# Reading an antibody interface: substitutions against a NUDIX hydrolase domain

The target is a NUDIX hydrolase domain-containing protein from Sinorhizobium.

Target sequence: MSPDAQKVLIYATWRGSLLVFDEPDFPEIELQVPGGTIEPGESPEGAARREFFEETGLTLPDTATQFATRDFRYGKGDREICHRRHYFHVALEGEQRQT

Starting antibody Fv, with heavy and light chains each numbered sequentially: VH: DVQLQESGPSLVKPSQTLSLTCSVTGDSVAKGTWSWIRKFPGNRLEYMGYVSFPGISGYNPSLKSRISITRDTSKNQYYLDLNSVTTEDTATYYCANGGFSYWGQGTLVTVSA VL: DIVLTQSPATLSVTPGNSVSLSCRASQSIYTFLHWYQQKSHESPRLLIKYASKRESGIPSRFSGSGSGTDFTLSINSVETEDFGMYFCQQVYLDPITFGGGTKLEIK

Backbone model:
Amino acid sequence: MSPDAQKVLIYATWRGSLLVFDEPDFPEIELQVPGGTIEPGESPEGAARREFFEETGLTLPDTATQFATRDFRYGKGDREICHRRHYFHVALEGEQRQT
Amino acid sequence: DVQLQESGPSLVKPSQTLSLTCSVTGDSVAKGTWSWIRKFPGNRLEYMGYVSFPGISGYNPSLKSRISITRDTSKNQYYLDLNSVTTEDTATYYCANGGFSYWGQGTLVTVSA
Amino acid sequence: DIVLTQSPATLSVTPGNSVSLSCRASQSIYTFLHWYQQKSHESPRLLIKYASKRESGIPSRFSGSGSGTDFTLSINSVETEDFGMYFCQQVYLDPITFGGGTKLEIK
Repeated sequence: MSPDAQKVLIYATWRGSLLVFDEPDFPEIELQVPGGTIEPGESPEGAARREFFEETGLTLPDTATQFATRDFRYGKGDREICHRRHYFHVALEGEQRQT
Repeated sequence: DVQLQESGPSLVKPSQTLSLTCSVTGDSVAKGTWSWIRKFPGNRLEYMGYVSFPGISGYNPSLKSRISITRDTSKNQYYLDLNSVTTEDTATYYCANGGFSYWGQGTLVTVSA
Repeated sequence: DIVLTQSPATLSVTPGNSVSLSCRASQSIYTFLHWYQQKSHESPRLLIKYASKRESGIPSRFSGSGSGTDFTLSINSVETEDFGMYFCQQVYLDPITFGGGTKLEIK
């Protein structure tokens, strides 16, 4: 019925390449895109902007668009967890940003 | 845990290039975003720009193409170069991380003949 | 650019009293506003994120409110260490911009 959490993921590209993070202190952790949990009272767009700023230090351009919403299910202990994921894309311009 | 420290000259002549270094400890400049901010006499703050991992830089249009922000991950430092300075560039220059939770102490740069 | 207008420019207060500082944006920035304190000879200190979220380690006498274009930083029972400059900052759109500041001084 309702998901256990709602998440945003931001797929930011720069000159055709995807912006991803690793965790060098924990090399077993896979590469990740900016994202996180939507907070109570927060829209998916608001959460995407907040999480992008918190994780990258960049403001999310107003050209960012949501391109998908999907429920992702996985086991945790003896119960099934459902996360509703909201997927955003934005193309970053880089060195000469219009402000 | 995270500390930032600005270094460079305190006096620069008009038309020259102002060059500053930010040395970072407790975090890696290869991750996240690293910014320069300046504070003019009279308490006006201006965000100057950033360098982000994977080599993306972005700049305040007010500085046009006079500004360059780069990094050296082997030294864990990032840099500000501001070309063709005038007396209007006299300010205290700060480095800060992308979330602005950590700032350097600031360095006063005076542009004077 | 998004202009942030802070008022008053200077606010005189007797320690123990409460104050409110205003920041007004030239367009809606929703809740994407931060507040900073800067004391003499120090760098800016982040107090409040996203209009109302107090940064870790900031005393509970500091609080923020507002959304859209009108924002307030409140300080309950001002203490002597609170005197200094206060700045708002928008993180909604590039370029990131700051307000002109409010000086909080002893009456």

Every structure and binding outcome here comes from computation rather than experiment.

## 1. Light F32Y

Light F32, in CDR-L1, rests against the target's helical residues G46, R49 and R50. The F32Y form of the binder is predicted to grip the target far less tightly.

The variant cannot be placed reliably on the target. Tyrosine adds only a hydroxyl, so the ring may sit too snugly to accept an extra polar group. The starting design remains the running best.

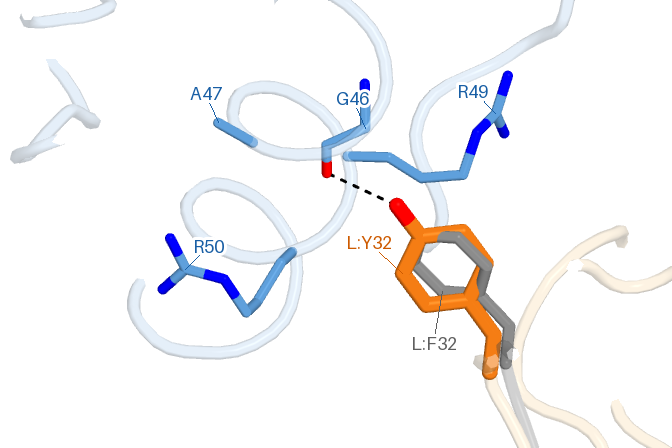
Light F32Y beside target G46, A47, R49 and R50, with the old side chain gray, the new one orange and the target's residues blue. Only one of the repeated predictions is pictured each time, with dashes for its possible hydrogen bonds; only those that persist from model to model count as bonds in the text.

## 2. Light Y50N

Light Y50, in CDR-L2, lies against target R50 and E54 and hydrogen-bonds to the R50 backbone. Applied to this binder, Y50N is predicted to be highly detrimental to binding.

Again, no dependable complex emerges. Asparagine can form hydrogen bonds, but probably lacks the reach and broad face needed to cover these long side chains. Tyrosine stays.

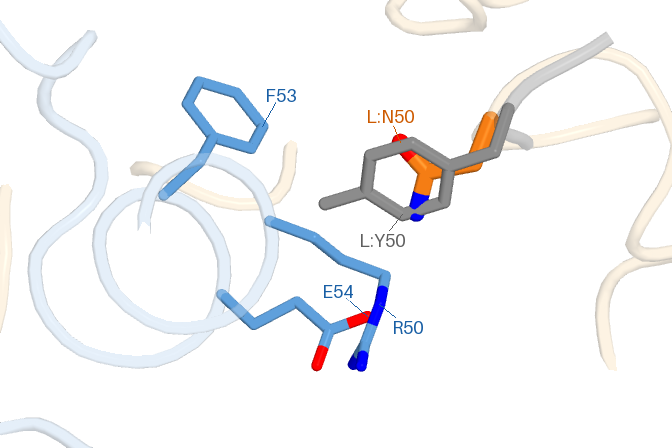
Light Y50N, laid onto the earlier design's pose, with target R50, F53 and E54.

## 3. Light Y30E

Light Y30, in CDR-L1, has no consistent contact with the target. Here's what Y30E does to this binder: it raises predicted affinity.

The glutamate only grazes target G46, while light L93 gains contact with target P61. A negative charge may suit the neighborhood of target R49 and R50, though no salt bridge appears to confirm this. The variant becomes the running best.

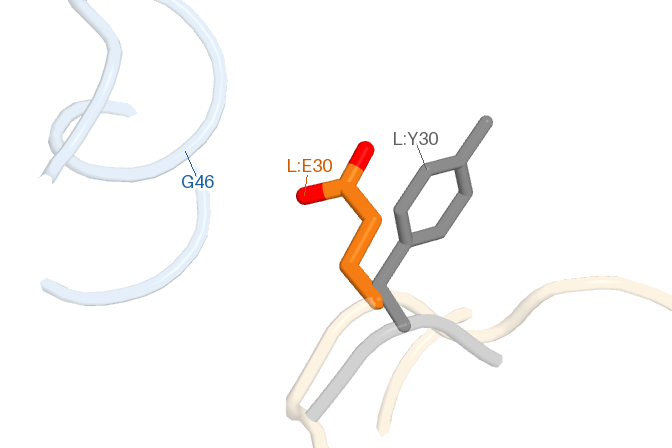
Light Y30E near target G46.

## 4. Heavy Y50G

Heavy Y50, in CDR-H2, leans on target L58. The Y50G form is predicted to hold the target less tightly than the running best.

Glycine loses that contact, probably leaving the leucine less well buried. Heavy K31 gains a salt bridge to target D25 and light D94 settles against target T59, but these apparently do not compensate. The substitution is dropped.

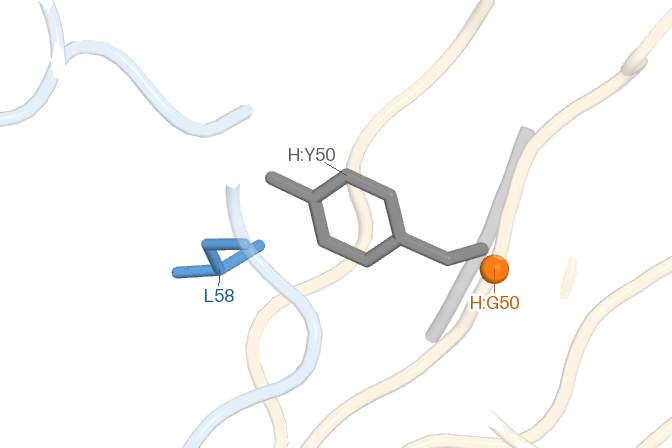
Heavy Y50G with target L58.

## 5. Heavy K31R

Heavy K31, in CDR-H1, makes no stable target contact in the running best. K31R is predicted to be roughly neutral for binding.

Arginine keeps the positive charge and reaches target P24, a contact that seems too peripheral to matter. Lysine is retained.

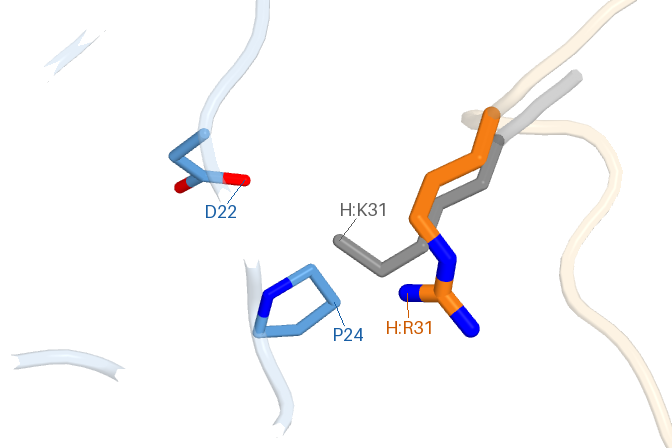
Heavy K31R near target D22 and P24.

## 6. Light L93G

Light L93, in CDR-L3, touches the target's loop residues P61 and D62. In the prediction, L93G leaves affinity about unchanged.

Glycine merely brushes target T59, and light D94 loses a backbone hydrogen bond to that threonine. Since these losses cost little, the leucine is probably not an anchor. The running best stands.

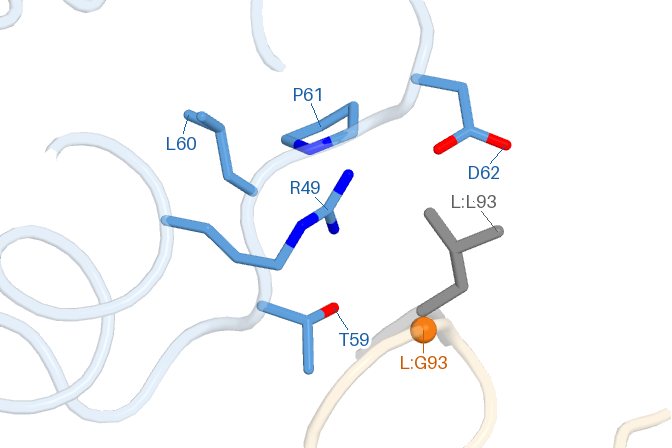
Light L93G with target R49, T59, L60, P61 and D62.

## 7. Heavy G98I

Heavy G98, in CDR-H3, is just within reach of target F53 and G57. The G98I form is expected to grip the target much less tightly.

No trustworthy binding arrangement is found. A branched side chain may crowd this close approach, or disturb a loop shape that depends on glycine. Glycine is kept.

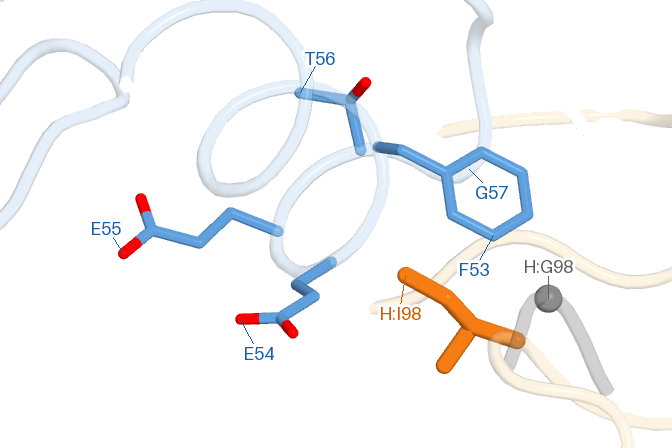
Heavy G98I beside target F53 through G57.

## 8. Heavy P54M

Heavy P54, in CDR-H2, sits against target L19. Applied to the running best, P54M is predicted to benefit binding.

M54 makes a backbone hydrogen bond to target Q96 in place of the L19 contact, and heavy F53 loses touch with target F21. Replacing proline frees the backbone and restores its amide hydrogen, which may let the loop fit better. P54M joins light Y30E in the running best.

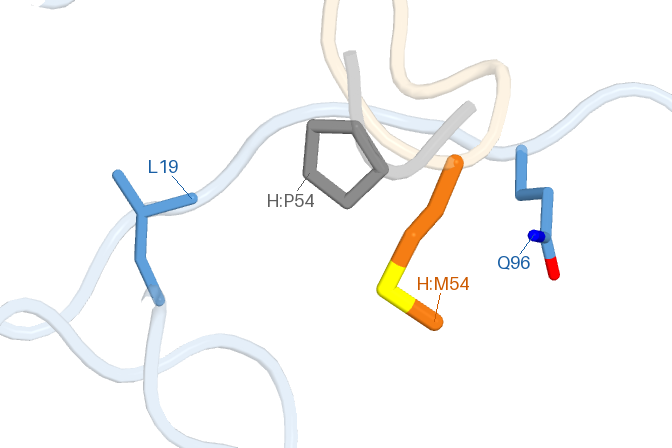
Heavy P54M with target L19 and Q96.

## 9. Light Y92W

Light Y92, in CDR-L3, lies along target R49 and hydrogen-bonds to it through its own backbone. Y92W lowers the computed affinity.

Tryptophan preserves both interactions, so local contacts do not explain the decline. Elsewhere, heavy T33 loses target L58, and heavy M54 trades its bond to target Q96 for contact with target L19. The larger ring may shift how the whole binder sits. Tyrosine stays.

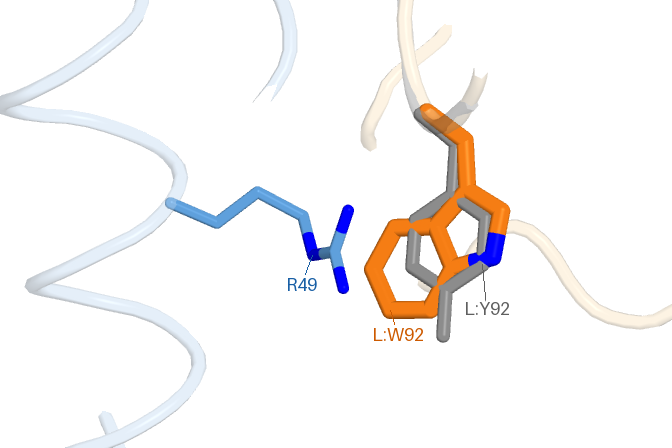
Light Y92W against target R49.

## 10. Heavy I56M

Heavy I56, in CDR-H2, contacts target W14 and G94. The I56M form is predicted to grip the target more tightly.

Methionine keeps both partners and also reaches target L58 and L92. Its longer, flexible chain probably fills this hydrophobic patch better than branched isoleucine. Heavy F53 regains target F21, and heavy M54 meets target W14 while giving up its bond to target Q96, so that bond looks dispensable. I56M is carried into the running best.

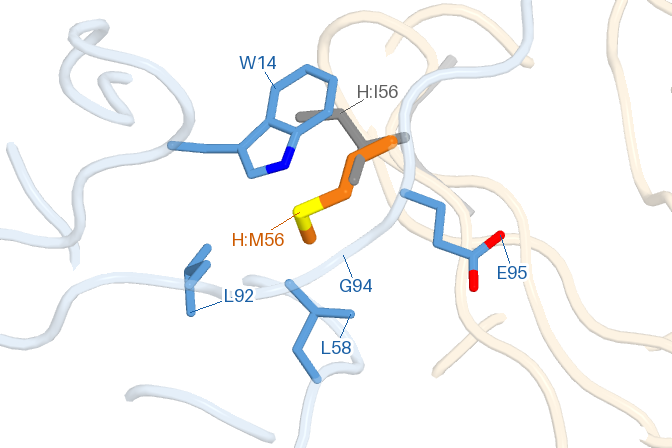
Heavy I56M among target W14, L58, L92, G94 and E95.

## 11. Heavy F100I

Heavy F100, in CDR-H3, meets the ring of target F53. For this binder, F100I is predicted to be about neutral.

Isoleucine has no lasting target contact. However, heavy M54 reaches target S17, and heavy Y59 touches and hydrogen-bonds to target R97. Either these gains offset the loss or the ring contact contributes little. Phenylalanine is retained.

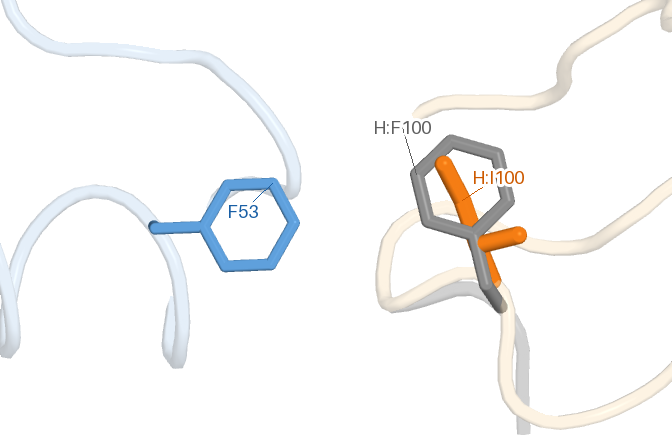
Heavy F100I near target F53.

## 12. Heavy Y59F

Heavy Y59, in CDR-H2, rests against target E95. Here's what Y59F does: it keeps predicted affinity about the same.

Phenylalanine makes the same contact, suggesting that the hydroxyl adds little. The running best is unchanged.

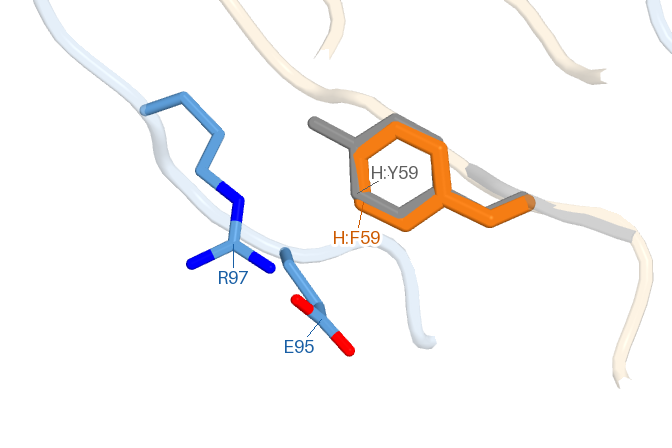
Heavy Y59F with target E95 and R97.

## 13. Heavy G98W

This variant returns to heavy G98, the CDR-H3 glycine that skims target F53 and G57. The G98W form is predicted to hold the target far less tightly.

Tryptophan hydrogen-bonds to the backbone of target E54 and presses against target G57. Heavy M54 gains target L19, while heavy T33 loses target L58. Together with G98I, this suggests that bulk fits poorly here, even when it brings new contacts. Glycine stays.

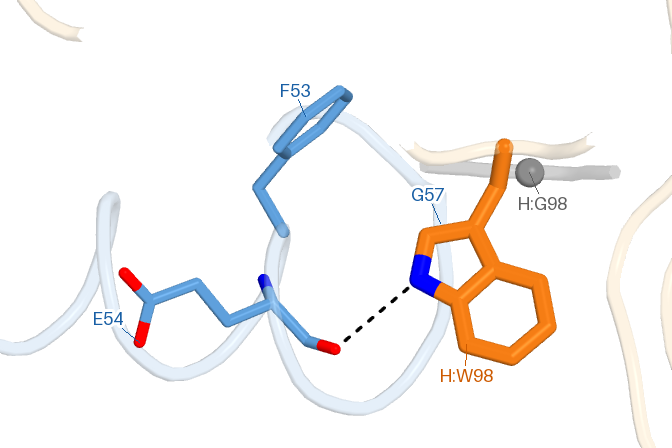
Heavy G98W with target F53, E54 and G57.

## 14. Heavy G55K

Heavy G55, in CDR-H2, lightly touches target W14, E95 and R97. G55K is expected to have little effect on binding.

Lysine only grazes target E95 and R97 and forms no salt bridge. It may point mostly into solvent, which would explain why this glycine tolerates a long replacement. The substitution is not carried forward.

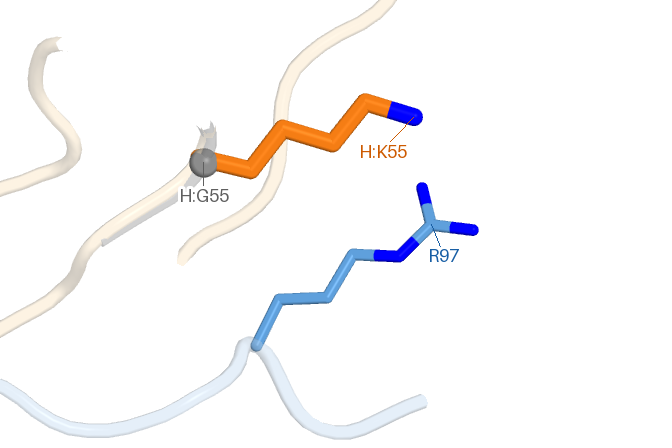
Heavy G55K near target R97.

## 15. Light I96S

Light I96, in CDR-L3, is in contact with target T59. I96S sharply lowers predicted affinity.

Serine no longer reaches the target, and a new contact between heavy Y59 and target R97 does not make up for it. The small polar side chain probably leaves a gap, and may also weaken the nearby junction of the heavy and light chains. Isoleucine is kept.

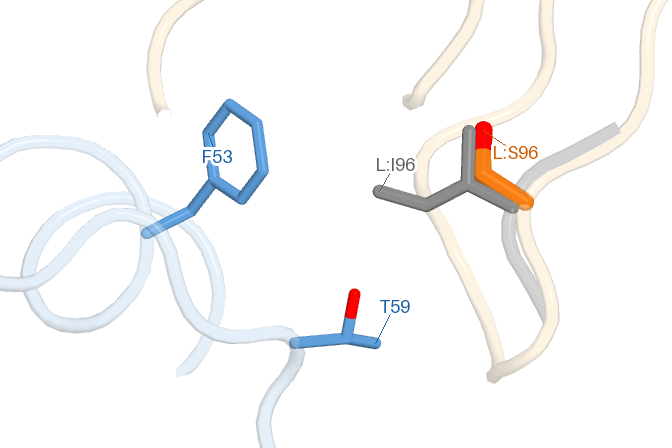
Light I96S with target F53 and T59.

## 16. Heavy G99A

Heavy G99, in CDR-H3, makes only glancing contact with target F53. The G99A form is predicted to grip the target about as tightly as the running best.

Alanine touches the same ring just as faintly. There seems to be room for a methyl group but no reward for it, and glycine remains.

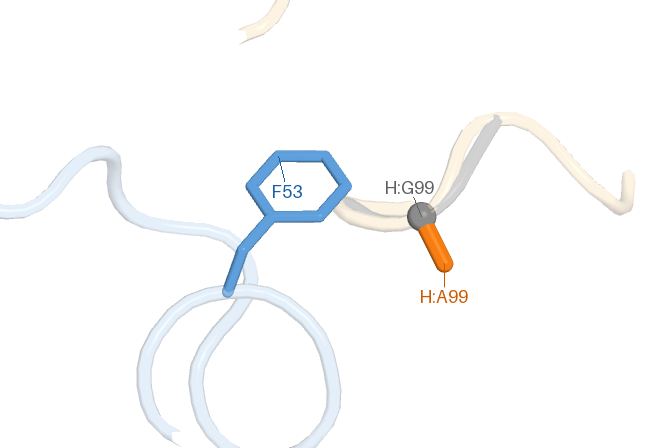
Heavy G99A beside target F53.

## 17. Heavy F53Y

Heavy F53, in CDR-H2, nestles against target L19, F21 and T56. Applied to this binder, F53Y is predicted to be essentially neutral.

Tyrosine keeps those contacts and adds a hydrogen bond to the backbone of target E55. Heavy Y59 also gains target R97, and light L93 gains target P61. The new bond may only repay the cost of taking the hydroxyl out of water. Phenylalanine stays.

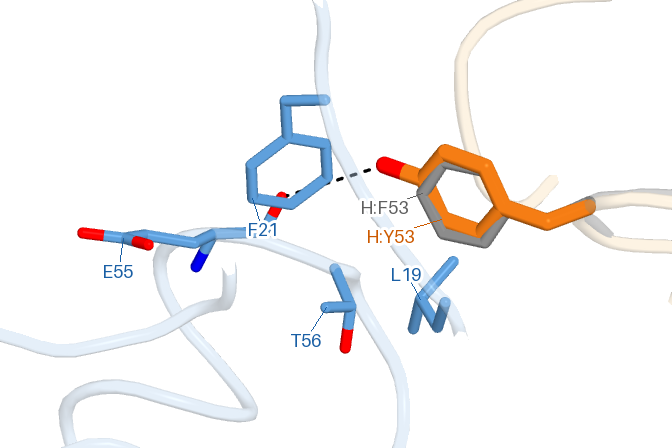
Heavy F53Y with target L19, F21, E55 and T56.

## The resulting design and the target's preferences

The overall best is variant 10, which carries light Y30E and heavy P54M+I56M. It is predicted to bind far better than the starting design, and its interface is modelled with confidence.

Final sequence: VH: DVQLQESGPSLVKPSQTLSLTCSVTGDSVAKGTWSWIRKFPGNRLEYMGYVSFMGMSGYNPSLKSRISITRDTSKNQYYLDLNSVTTEDTATYYCANGGFSYWGQGTLVTVSA VL: DIVLTQSPATLSVTPGNSVSLSCRASQSIETFLHWYQQKSHESPRLLIKYASKRESGIPSRFSGSGSGTDFTLSINSVETEDFGMYFCQQVYLDPITFGGGTKLEIK

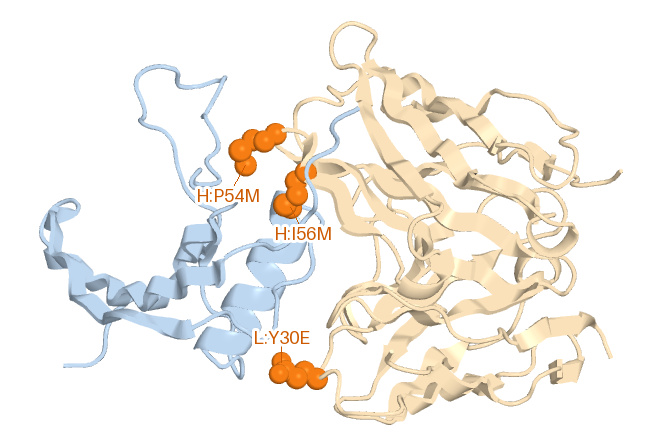
The whole final complex, with the target pale blue, the binder pale orange and side chains that differ from the start as orange spheres.

Along the target's helical surface from G46 to E54, the predictions favor keeping the light chain's aromatics: phenylalanine at 32 and tyrosines at 50 and 92. Nearby, they prefer glutamate to tyrosine at light 30, despite its minimal direct contact.

Across the target's loops, they favor hydrophobic coverage. Heavy Y50 covers target L58, light I96 meets target T59, and heavy M56 extends over target W14, L58, L92 and G94. Methionine is also preferred to proline at heavy 54, while either phenylalanine or tyrosine serves at heavy 53.

The modelled interface also has polar links: heavy T33 to the target T56 backbone, heavy S57 to target E95, light D94 to target T59, and a salt bridge from light K53 to target E39. These binder positions were never varied, so their importance is untested. Heavy 31, 55, 59, 99 and 100 and light 93 tolerate the substitutions tried, without gain.

The predictions argue against bulk at heavy G98, enlarging the rings at light 32 or 92, and putting small residues at heavy 50, light 50 or light 96. Overall, they favor side chains that match the available space, and an added hydrogen bond does not by itself signal a better design.